The target was a carrier domain-containing protein from the bacterium Bosea.

Target sequence: MKPEHDDKIGSGDLDPAGAELVSRLLEIIAAEGLVKPELLEPHATVDDIGFTIDDLTLIGNAIEREYDCDMMPDEAMQRCKTVRELVELMGRRIQRAASGEGR

The binder was a helical minibinder of 93 residues.

Starting sequence: SAEEAARLIEEFYELFRRERDVERLEEAGEAKLAEFKRLVRGVGERGVRALEDLVLRYVREVRREPRNEHTAVGVAILLRMLRALRQRRRRLQ

Predicted complex (target, then binder):
């Protein structure tokens, strides 16, 4: 029996590189979304913060350029309800690009 | 060509600056966007990336002005240009 979620989270969650990535993503979100960083709590919702669809597009584009990753679908960005969900989506895209880079 | 597409981006920003009637700006912006989309079909990857940089620079310029109906149209047209570029880049990959 392998607890799928516990193994993944527990084995890599405290990685210093992962913590730095999250911090950088939050900086980019704040800068592109024109909001103060302290408003970007993990459970804060996109609606409460006041991000427009245009803000999300600009945030996604900035991440794609910083990390040279592609294909943040607007639909996926728009489905994120919280800051945590945005950061997790972006982190997955960055990790996928890093591991599949040869193409 | 990429130079022709870049000229359309610049022409739209100058139109945004001069045309204060929101409906006229939107109408003329739509026409420039349509031509931009046609031109982008022939632009290679390096040109697409350069055009993305240029569009984003002008988005920043528009966002320095107060948010209102006029700046909303300016940003909307530029972001639709950005979307066309992102679609082109996807097809090149």
């Amino acid at each position: 029996m392998k607890p799928e979620h516990d193994d993944k989270i527990g084995s890599g969650d405290l990685d210093p590189a992962g913590a730095e990535l999250v911090s950088r993503l939050l900086e980019i979100i704040a800068a592109e979304g024109l909001v103060k960083p302290e408003l970007l709590e993990p459970h804060a919702t996109v609606d409460d913060i006041g991000f427009t669809i245009d803000d999300l597009t600009l945030i996604g584009n900035a991440i794609e350029r910083e990390y040279d990753c592609d294909m943040m679908p607007d639909e996926a960005m728009q489905r994120c309800k919280t800051v945590r969900e945005l950061v997790e989506l972006m982190g997955r895209r960055i990790q996928r690009a890093a591991s599949g880079e040869g193409r | 060509s990429a130079e022709e597409a870049a000229r359309l981006i610049e022409e739209f920003y100058e139109l945004f600056r001069r045309e204060r009637d929101v409906e006229r700006l939107e109408e003329a912006g739509e026409a420039k966007l349509a031509e931009f989309k046609r031109l982008v079909r022939g632009v290679g990857e390096r040109g697409v990336r350069a055009l993305e940089d240029l569009v984003l620079r002008y988005v920043r310029e528009v966002r320095r002005e107060p948010r209102n109906e006029h700046t909303a149209v300016g940003v909307a047209i530029l972001l639709r240009m950005l979307r066309a570029l992102r679609q082109r880049r996807r097809r090149l990959q």

The site on the target was mostly helical. Its acidic residues included Glu32, Asp54, Asp55, Glu64 and Asp74, with Arg65 supplying a positive charge and Thr57 and Asn61 offering hydrogen bonds. Nonpolar surface came from Ile53 and Leu58 and from the loop residues Leu34, Met71, Met72 and Pro73.

All structures and effects on binding described here were computed, and none was tested by experiment. Each variant was compared with the parent sequence, meaning the best design up to that point.

## Variant 1: L56I

The L56I variant showed essentially unchanged predicted binding. Leu56, on binder helix 3, had rested against target Arg65, whereas isoleucine only grazed target Leu58 and Asn61. Elsewhere, binder Arg60 gained a salt bridge to target Glu32, and binder Arg90 met target Met71. These gains may have offset the lost packing. The substitution was not kept.

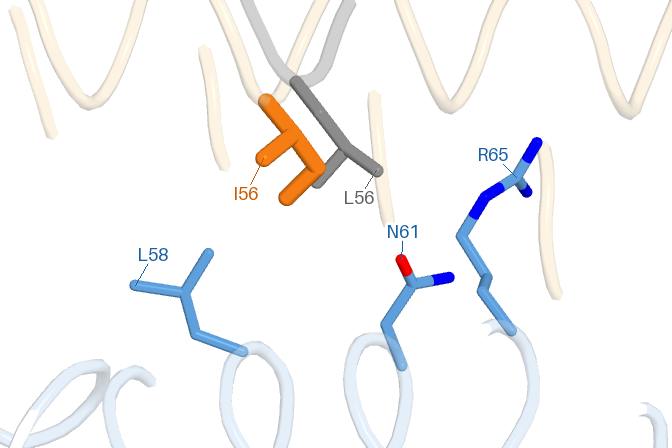
L56I beside target Leu58, Asn61 and Arg65, with the old side chain in gray, the new one in orange and target residues in blue. Dashes in these pictures mark polar contacts in a single prediction; some don't hold up in repeat predictions, and the text doesn't count them.

## Variant 2: R63A

The R63A variant looked like a worse binder than the parent sequence in the models. Arg63, on binder helix 3, had hydrogen-bonded to the backbone of target Glu32, lain against Leu34 and Leu58, and formed a salt bridge with Asp55. Arginine suits such a mixed patch because its charged tip sits on a long hydrocarbon stem. With alanine, the binder could not be placed reliably, perhaps because nothing else in this sequence could fill that role. Arg63 stayed.

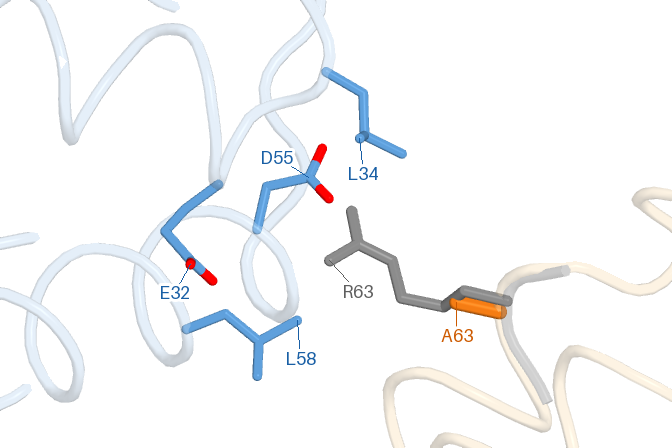
R63A, with the variant laid onto the parent's pose, near target Glu32, Leu34, Asp55 and Leu58.

## Variant 3: R63F and R86Y

Incorporating R63F and R86Y was predicted to reduce affinity. Phenylalanine offered nonpolar surface but no charge for target Asp55, while tyrosine on binder helix 4 could not reproduce the salt bridge from Arg86 to target Glu64. No dependable binding geometry emerged, and either loss could have been responsible. The pair was dropped.

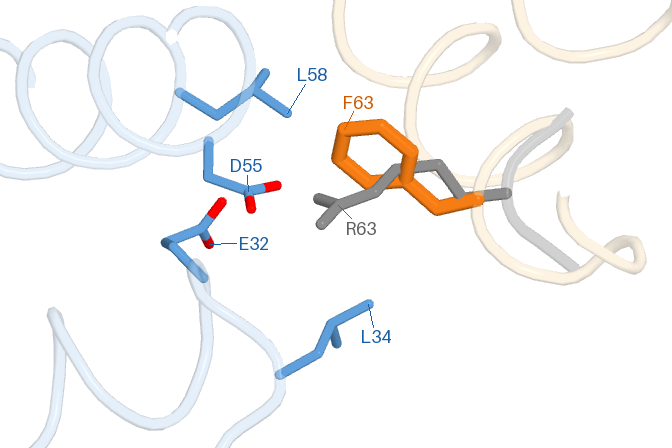
R63F, with the variant superimposed on the parent's pose, near target Glu32, Leu34, Asp55 and Leu58.

## Variant 4: R63Q

R63Q yielded a binder expected to grip the target less firmly than the parent sequence did. Glutamine can donate hydrogen bonds, but it is shorter than arginine and neutral. The modelled placement was uncertain, though the result suggested that polarity alone was not enough near target Glu32 and Asp55. The parent sequence was retained.

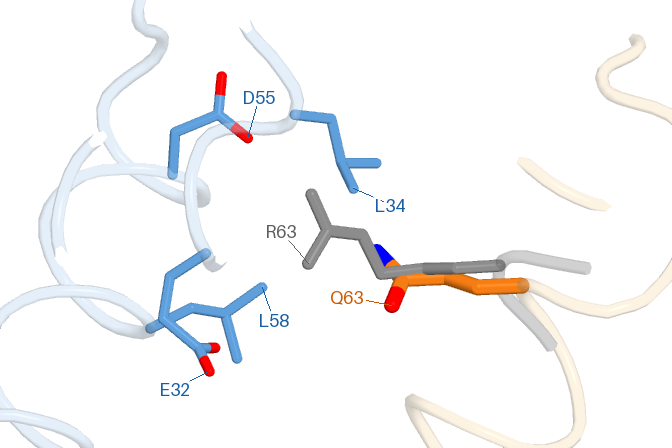
R63Q with target Glu32, Leu34, Asp55 and Leu58.

## Variant 5: R63A, R67K, L82P and R89P

With R63A, R67K, L82P and R89P, predicted engagement with the target faded. Besides losing Arg63, the binder had lysine in place of loop residue Arg67, another partner of target Asp55. On its helix 4, Leu82 had only brushed target Asn61 and Arg89 had lacked a lasting contact, but prolines there could have disrupted the helix itself. Without a trustworthy model of the complex, these effects remained conjecture. None of the substitutions was kept.

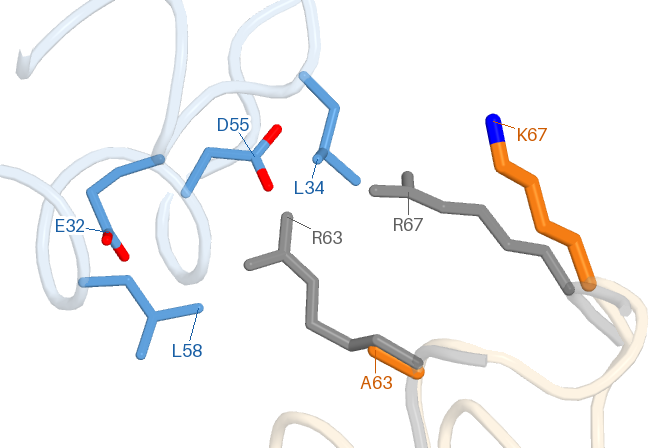
R67K and R63A, with the variant laid onto the parent's pose, near target Glu32, Leu34, Asp55 and Leu58.

## Variant 6: D53Y and R63Y

With D53Y and R63Y, computed binding suffered. Both positions lay on binder helix 3, where Asp53 had paired with target Arg65 and Arg63 with target Asp55. Bulky, neutral tyrosines could supply neither charge, which plausibly explained why the binder found no well-defined position. The variant was set aside.

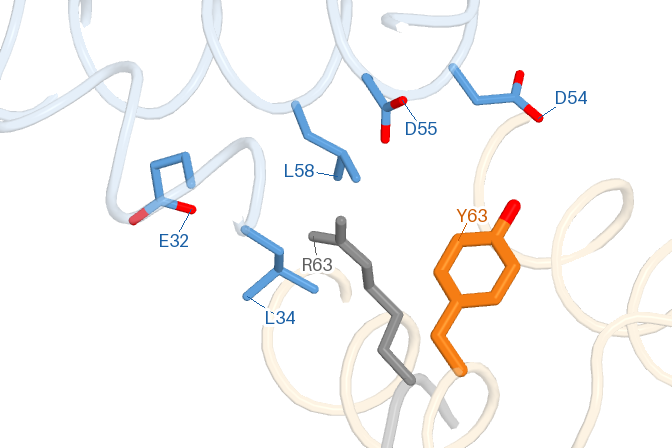
R63Y with target Glu32, Leu34, Asp54, Asp55 and Leu58.

## Variant 7: R49A and D53E

The variant carrying R49A and D53E showed poorer predicted binding. Arg49, on binder helix 3, had made no persistent contact, and glutamate preserved the charge with which Asp53 had engaged target Arg65. Even so, the complex became uncertain. The longer acid may have fitted badly, or Arg49 may have mattered indirectly, but the contacts did not settle this. Neither change was adopted.

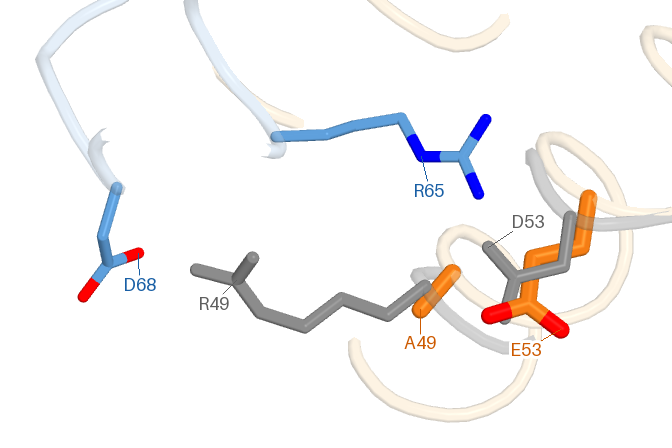
D53E and R49A with target Arg65 and Asp68.

## Variant 8: R83G and R89N

The R83G and R89N variant looked, by prediction, like a weaker binder than the parent sequence. Arg83, on binder helix 4, had hydrogen-bonded to target Thr57 and formed a salt bridge with Asp74, while binder Arg89 had no regular partner. Glycine removes the side chain and tends to loosen helices, making R83G the likelier cause, though it was not tested alone. The variant had no reliable docked arrangement and was discarded.

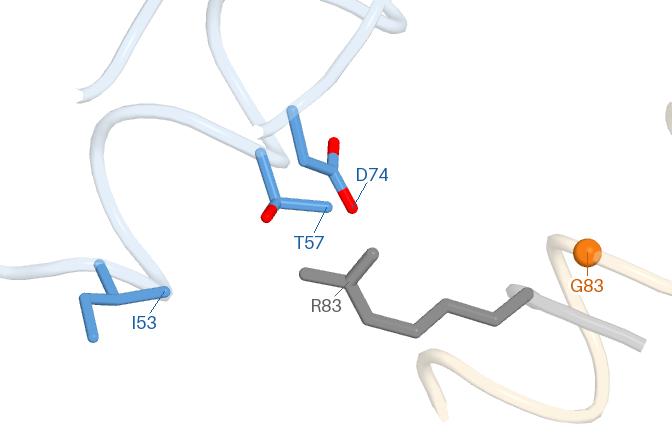
R83G with target Ile53, Thr57 and Asp74.

## Variant 9: R49V and D53S

Incorporating R49V and D53S lowered the expected affinity. Serine lacked the charge that binder Asp53 had presented to target Arg65, and valine is less comfortable in a helix than arginine. Either could have contributed to the poorly defined complex, since these positions again changed together. The starting design remained the parent sequence.

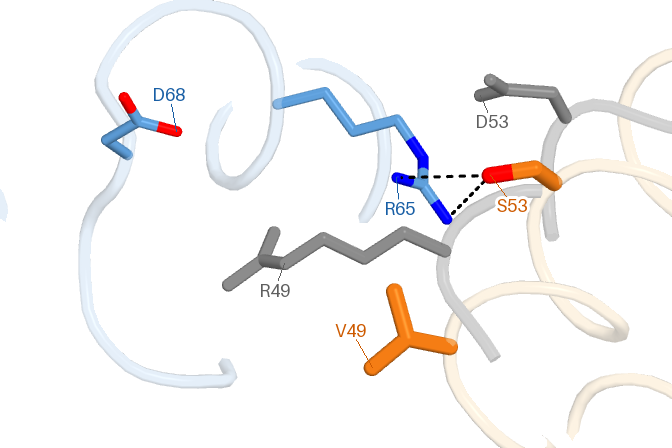
D53S and R49V with target Arg65 and Asp68.

## Variant 10: L56V, R60H, R67Q and V75R

L56V, R60H, R67Q and V75R yielded a binder predicted to grip the target more firmly than the parent sequence did. On binder helix 4, Val75 had scarcely reached target Asp54, whereas arginine formed a salt bridge with it. On helix 3, His60 hydrogen-bonded to target Glu32, where Arg60 had held no steady partner.

In exchange, Gln67 gave up the salt bridge to target Asp55, and Val56 traded packing against target Arg65 for glancing contact with Leu58, Asn61 and Arg65. The new interactions with acidic residues probably outweighed these losses, although no single substitution could be credited. This variant became the parent sequence.

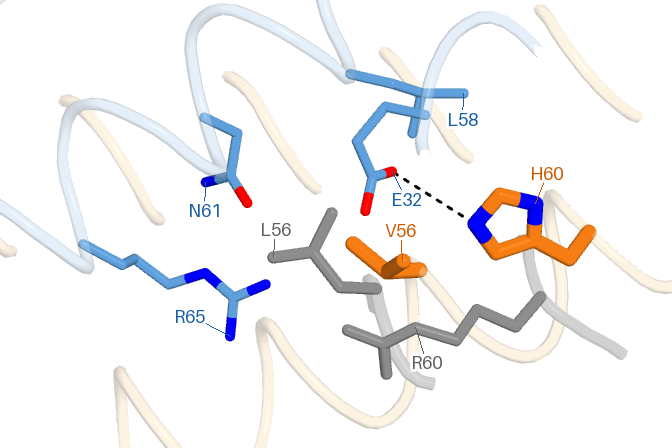
L56V and R60H with target Glu32, Leu58, Asn61 and Arg65.

## Variant 11: R63A and Q93R

With R63A and Q93R, modelled engagement with the target intensified greatly. Ala63 kept only the contact with target Leu34, but binder Arg75 took over the hydrogen bond to the target's Glu32 backbone and the salt bridge to Asp55. At the binder's end, residue 93 merely went from skimming target Asp68 to skimming Asp70. Binder Arg49 also gained a backbone hydrogen bond with target Arg65, while binder Arg83 lost its hydrogen bond to target Thr57.

R63A had been unfavorable when position 75 held valine. A reasonable inference was that this patch needed an arginine, and that shortening residue 63 let Arg75 serve there, though a contribution from Q93R could not be excluded. Both substitutions were carried forward.

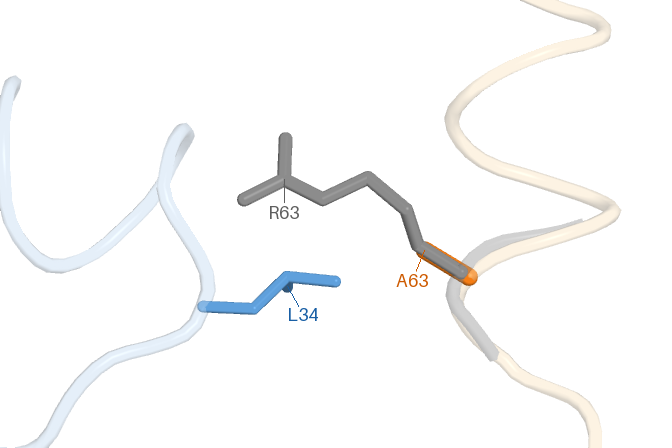
R63A beside target Leu34, with the old binder laid onto the new pose.

## Variant 12: R49Y

With R49Y, predicted binding suffered badly. Tyrosine on binder helix 3 preserved the backbone hydrogen bond with target Arg65 and replaced a close approach of like charges with packing against that residue. Binder Glu52 also gained a hydrogen bond to target Asn61. These apparently helpful contacts did not explain the large decline. Arg49 was retained.

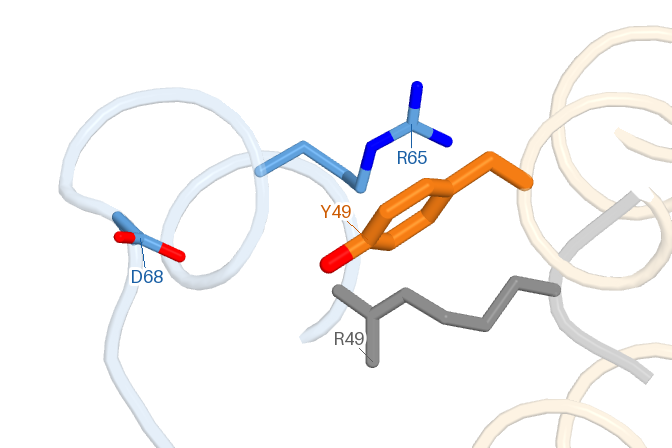
R49Y with target Arg65 and Asp68.

## Variant 13: R49P, E52D, R83Q and R90A

The variant combining R49P, E52D, R83Q and R90A showed far poorer computed binding. On binder helix 3, Pro49 lost contact with target Arg65, although Asp52 kept the salt bridge to that residue, added packing against it and hydrogen-bonded to target Asn61. On helix 4, Arg83 had lain against target Ile53 and Thr57 and paired with Asp54, whereas glutamine only hydrogen-bonded to Asp74. Ala90 lost faint contacts around target Met71.

Binder Arg86 gained contact with target Asn61, but binder Arg75 lost its bond to target Glu32, and binder Leu82 its packing against target Thr57 and Leu58. A proline-distorted helix and the missing charge at position 83 were both plausible causes. The set was rejected.

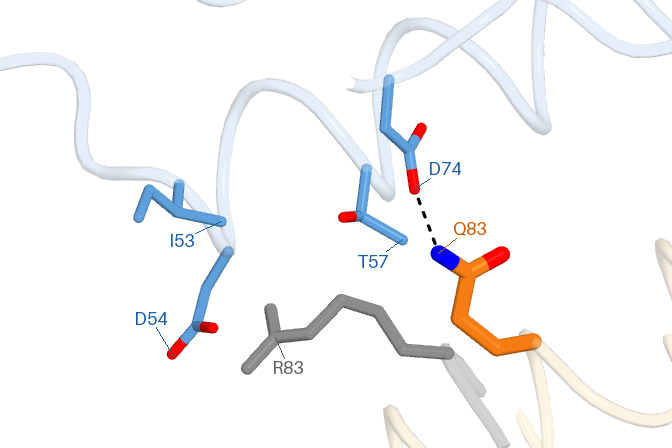
R83Q with target Ile53, Asp54, Thr57 and Asp74.

## Variant 14: L79A

The L79A variant looked like a better binder than the parent sequence in the predictions. Alanine on binder helix 4 still sat against target Asp54 and Leu58, as leucine had. Nearby, binder Arg75 gained packing against target Leu58, and binder Arg80 formed a salt bridge with target Asp54. The smaller side chain may have given these neighbors room to approach.

Binder Arg49 lost both its backbone hydrogen bond and its like-charge encounter with target Arg65, and binder Val56 stopped packing against target Leu58. L79A joined the parent sequence.

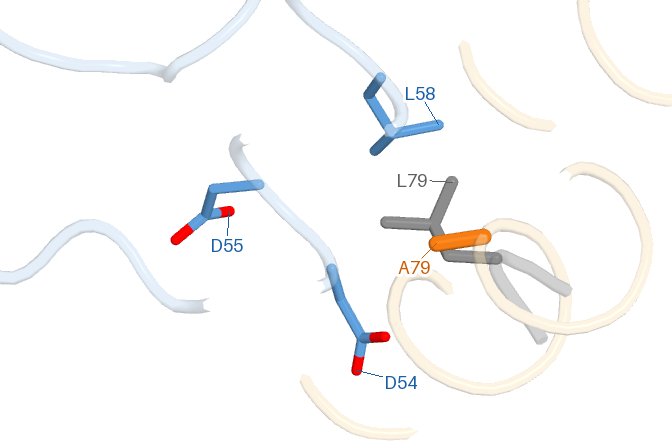
L79A with target Asp54, Asp55 and Leu58.

## Variant 15: G42E, R83F, A84L and Q87R

Incorporating G42E, R83F, A84L and Q87R was predicted to reduce affinity sharply. Binder position 42 on helix 2 and positions 84 and 87 on helix 4 made no sustained target contact before or after. Arg83, however, had touched target Ile53 and formed salt bridges with Asp54 and Asp74, while phenylalanine simply leaned on Asp74.

The binder also lost the links from His60, Arg75 and Arg80 to target Glu32, Leu58 and Asp54, respectively. Placing a nonpolar ring among acids was the most direct explanation, though the other substitutions may have contributed. None was kept.

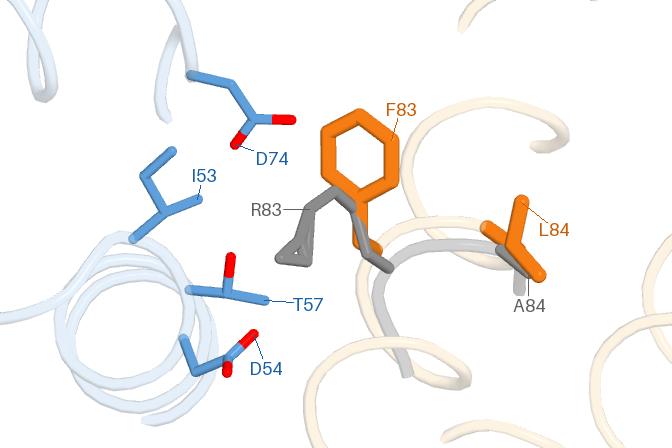
R83F and A84L with target Ile53, Asp54, Thr57 and Asp74.

## Variant 16: G44S, L51A, Q67A and R90E

With G44S, L51A, Q67A and R90E, predicted engagement remained about steady. Binder positions 44, in a loop, and 51, on helix 3, had no consistent target contact in either form. Ala67 lost glutamine's packing against target Leu34, and binder Arg83 lost its salt bridge to target Asp74. Glu90 lay against target Met71 as arginine had, suggesting that this contact depended little on charge. The parent sequence was left as it was.

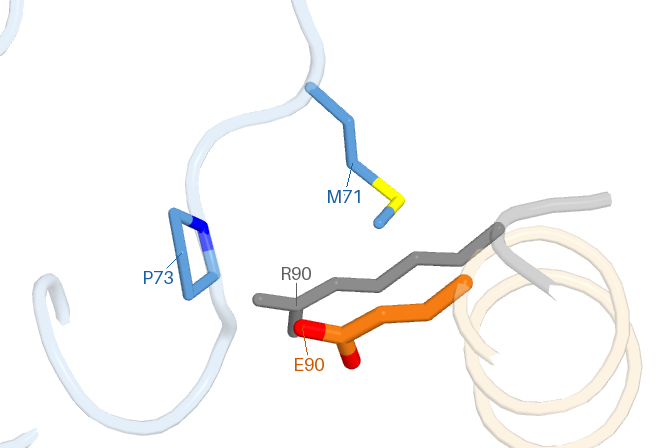
R90E with target Met71 and Pro73.

## The resulting design

The best design was variant 14, which carried L56V, R60H, R63A, R67Q, V75R, L79A and Q93R. Its predicted binding was far better than that of the start, and its interface was modelled with confidence.

Final sequence: SAEEAARLIEEFYELFRRERDVERLEEAGEAKLAEFKRLVRGVGERGVRALEDLVVRYVHEVAREPQNEHTAVGRAILARMLRALRQRRRRLR

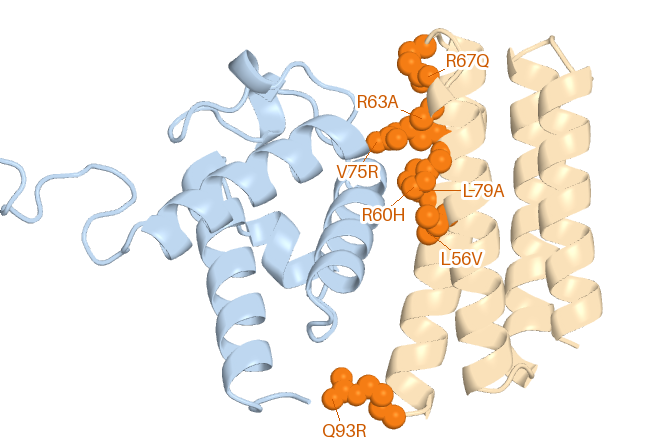
The whole final complex, with the target in pale blue, the binder in pale orange and side chains that differ from the start as orange spheres.

## What this target wanted from a binder

The predictions favored a row of arginines on binder helix 4 facing the target's acids. Arg75 engaged target Asp55 and the Glu32 backbone while covering Leu34 and Leu58. Arg80 paired with target Asp54, Arg83 with target Asp54 and Asp74, and Arg86 with target Glu64. Among these long side chains, a small alanine was preferred to leucine at binder position 79. Further packing came from binder Leu82 against target Thr57 and Asn61, and from binder positions 86, 89 and 90 against target Met71.

On binder helix 3, the favored design offered Asp53 to target Arg65, nonpolar Val59 to target Leu58 and hydrogen-bonding His60 to target Glu32. Alanine at binder position 63 was favored only in designs where Arg75 could assume the contacts of Arg63.

The predictions argued against removing binder Arg63 without such a replacement, and against tyrosine at position 49. Less directly, because the evidence came from combined substitutions, they also discouraged replacing binder Asp53, removing the positive charge at positions 83 or 86, and putting proline into the interface helices.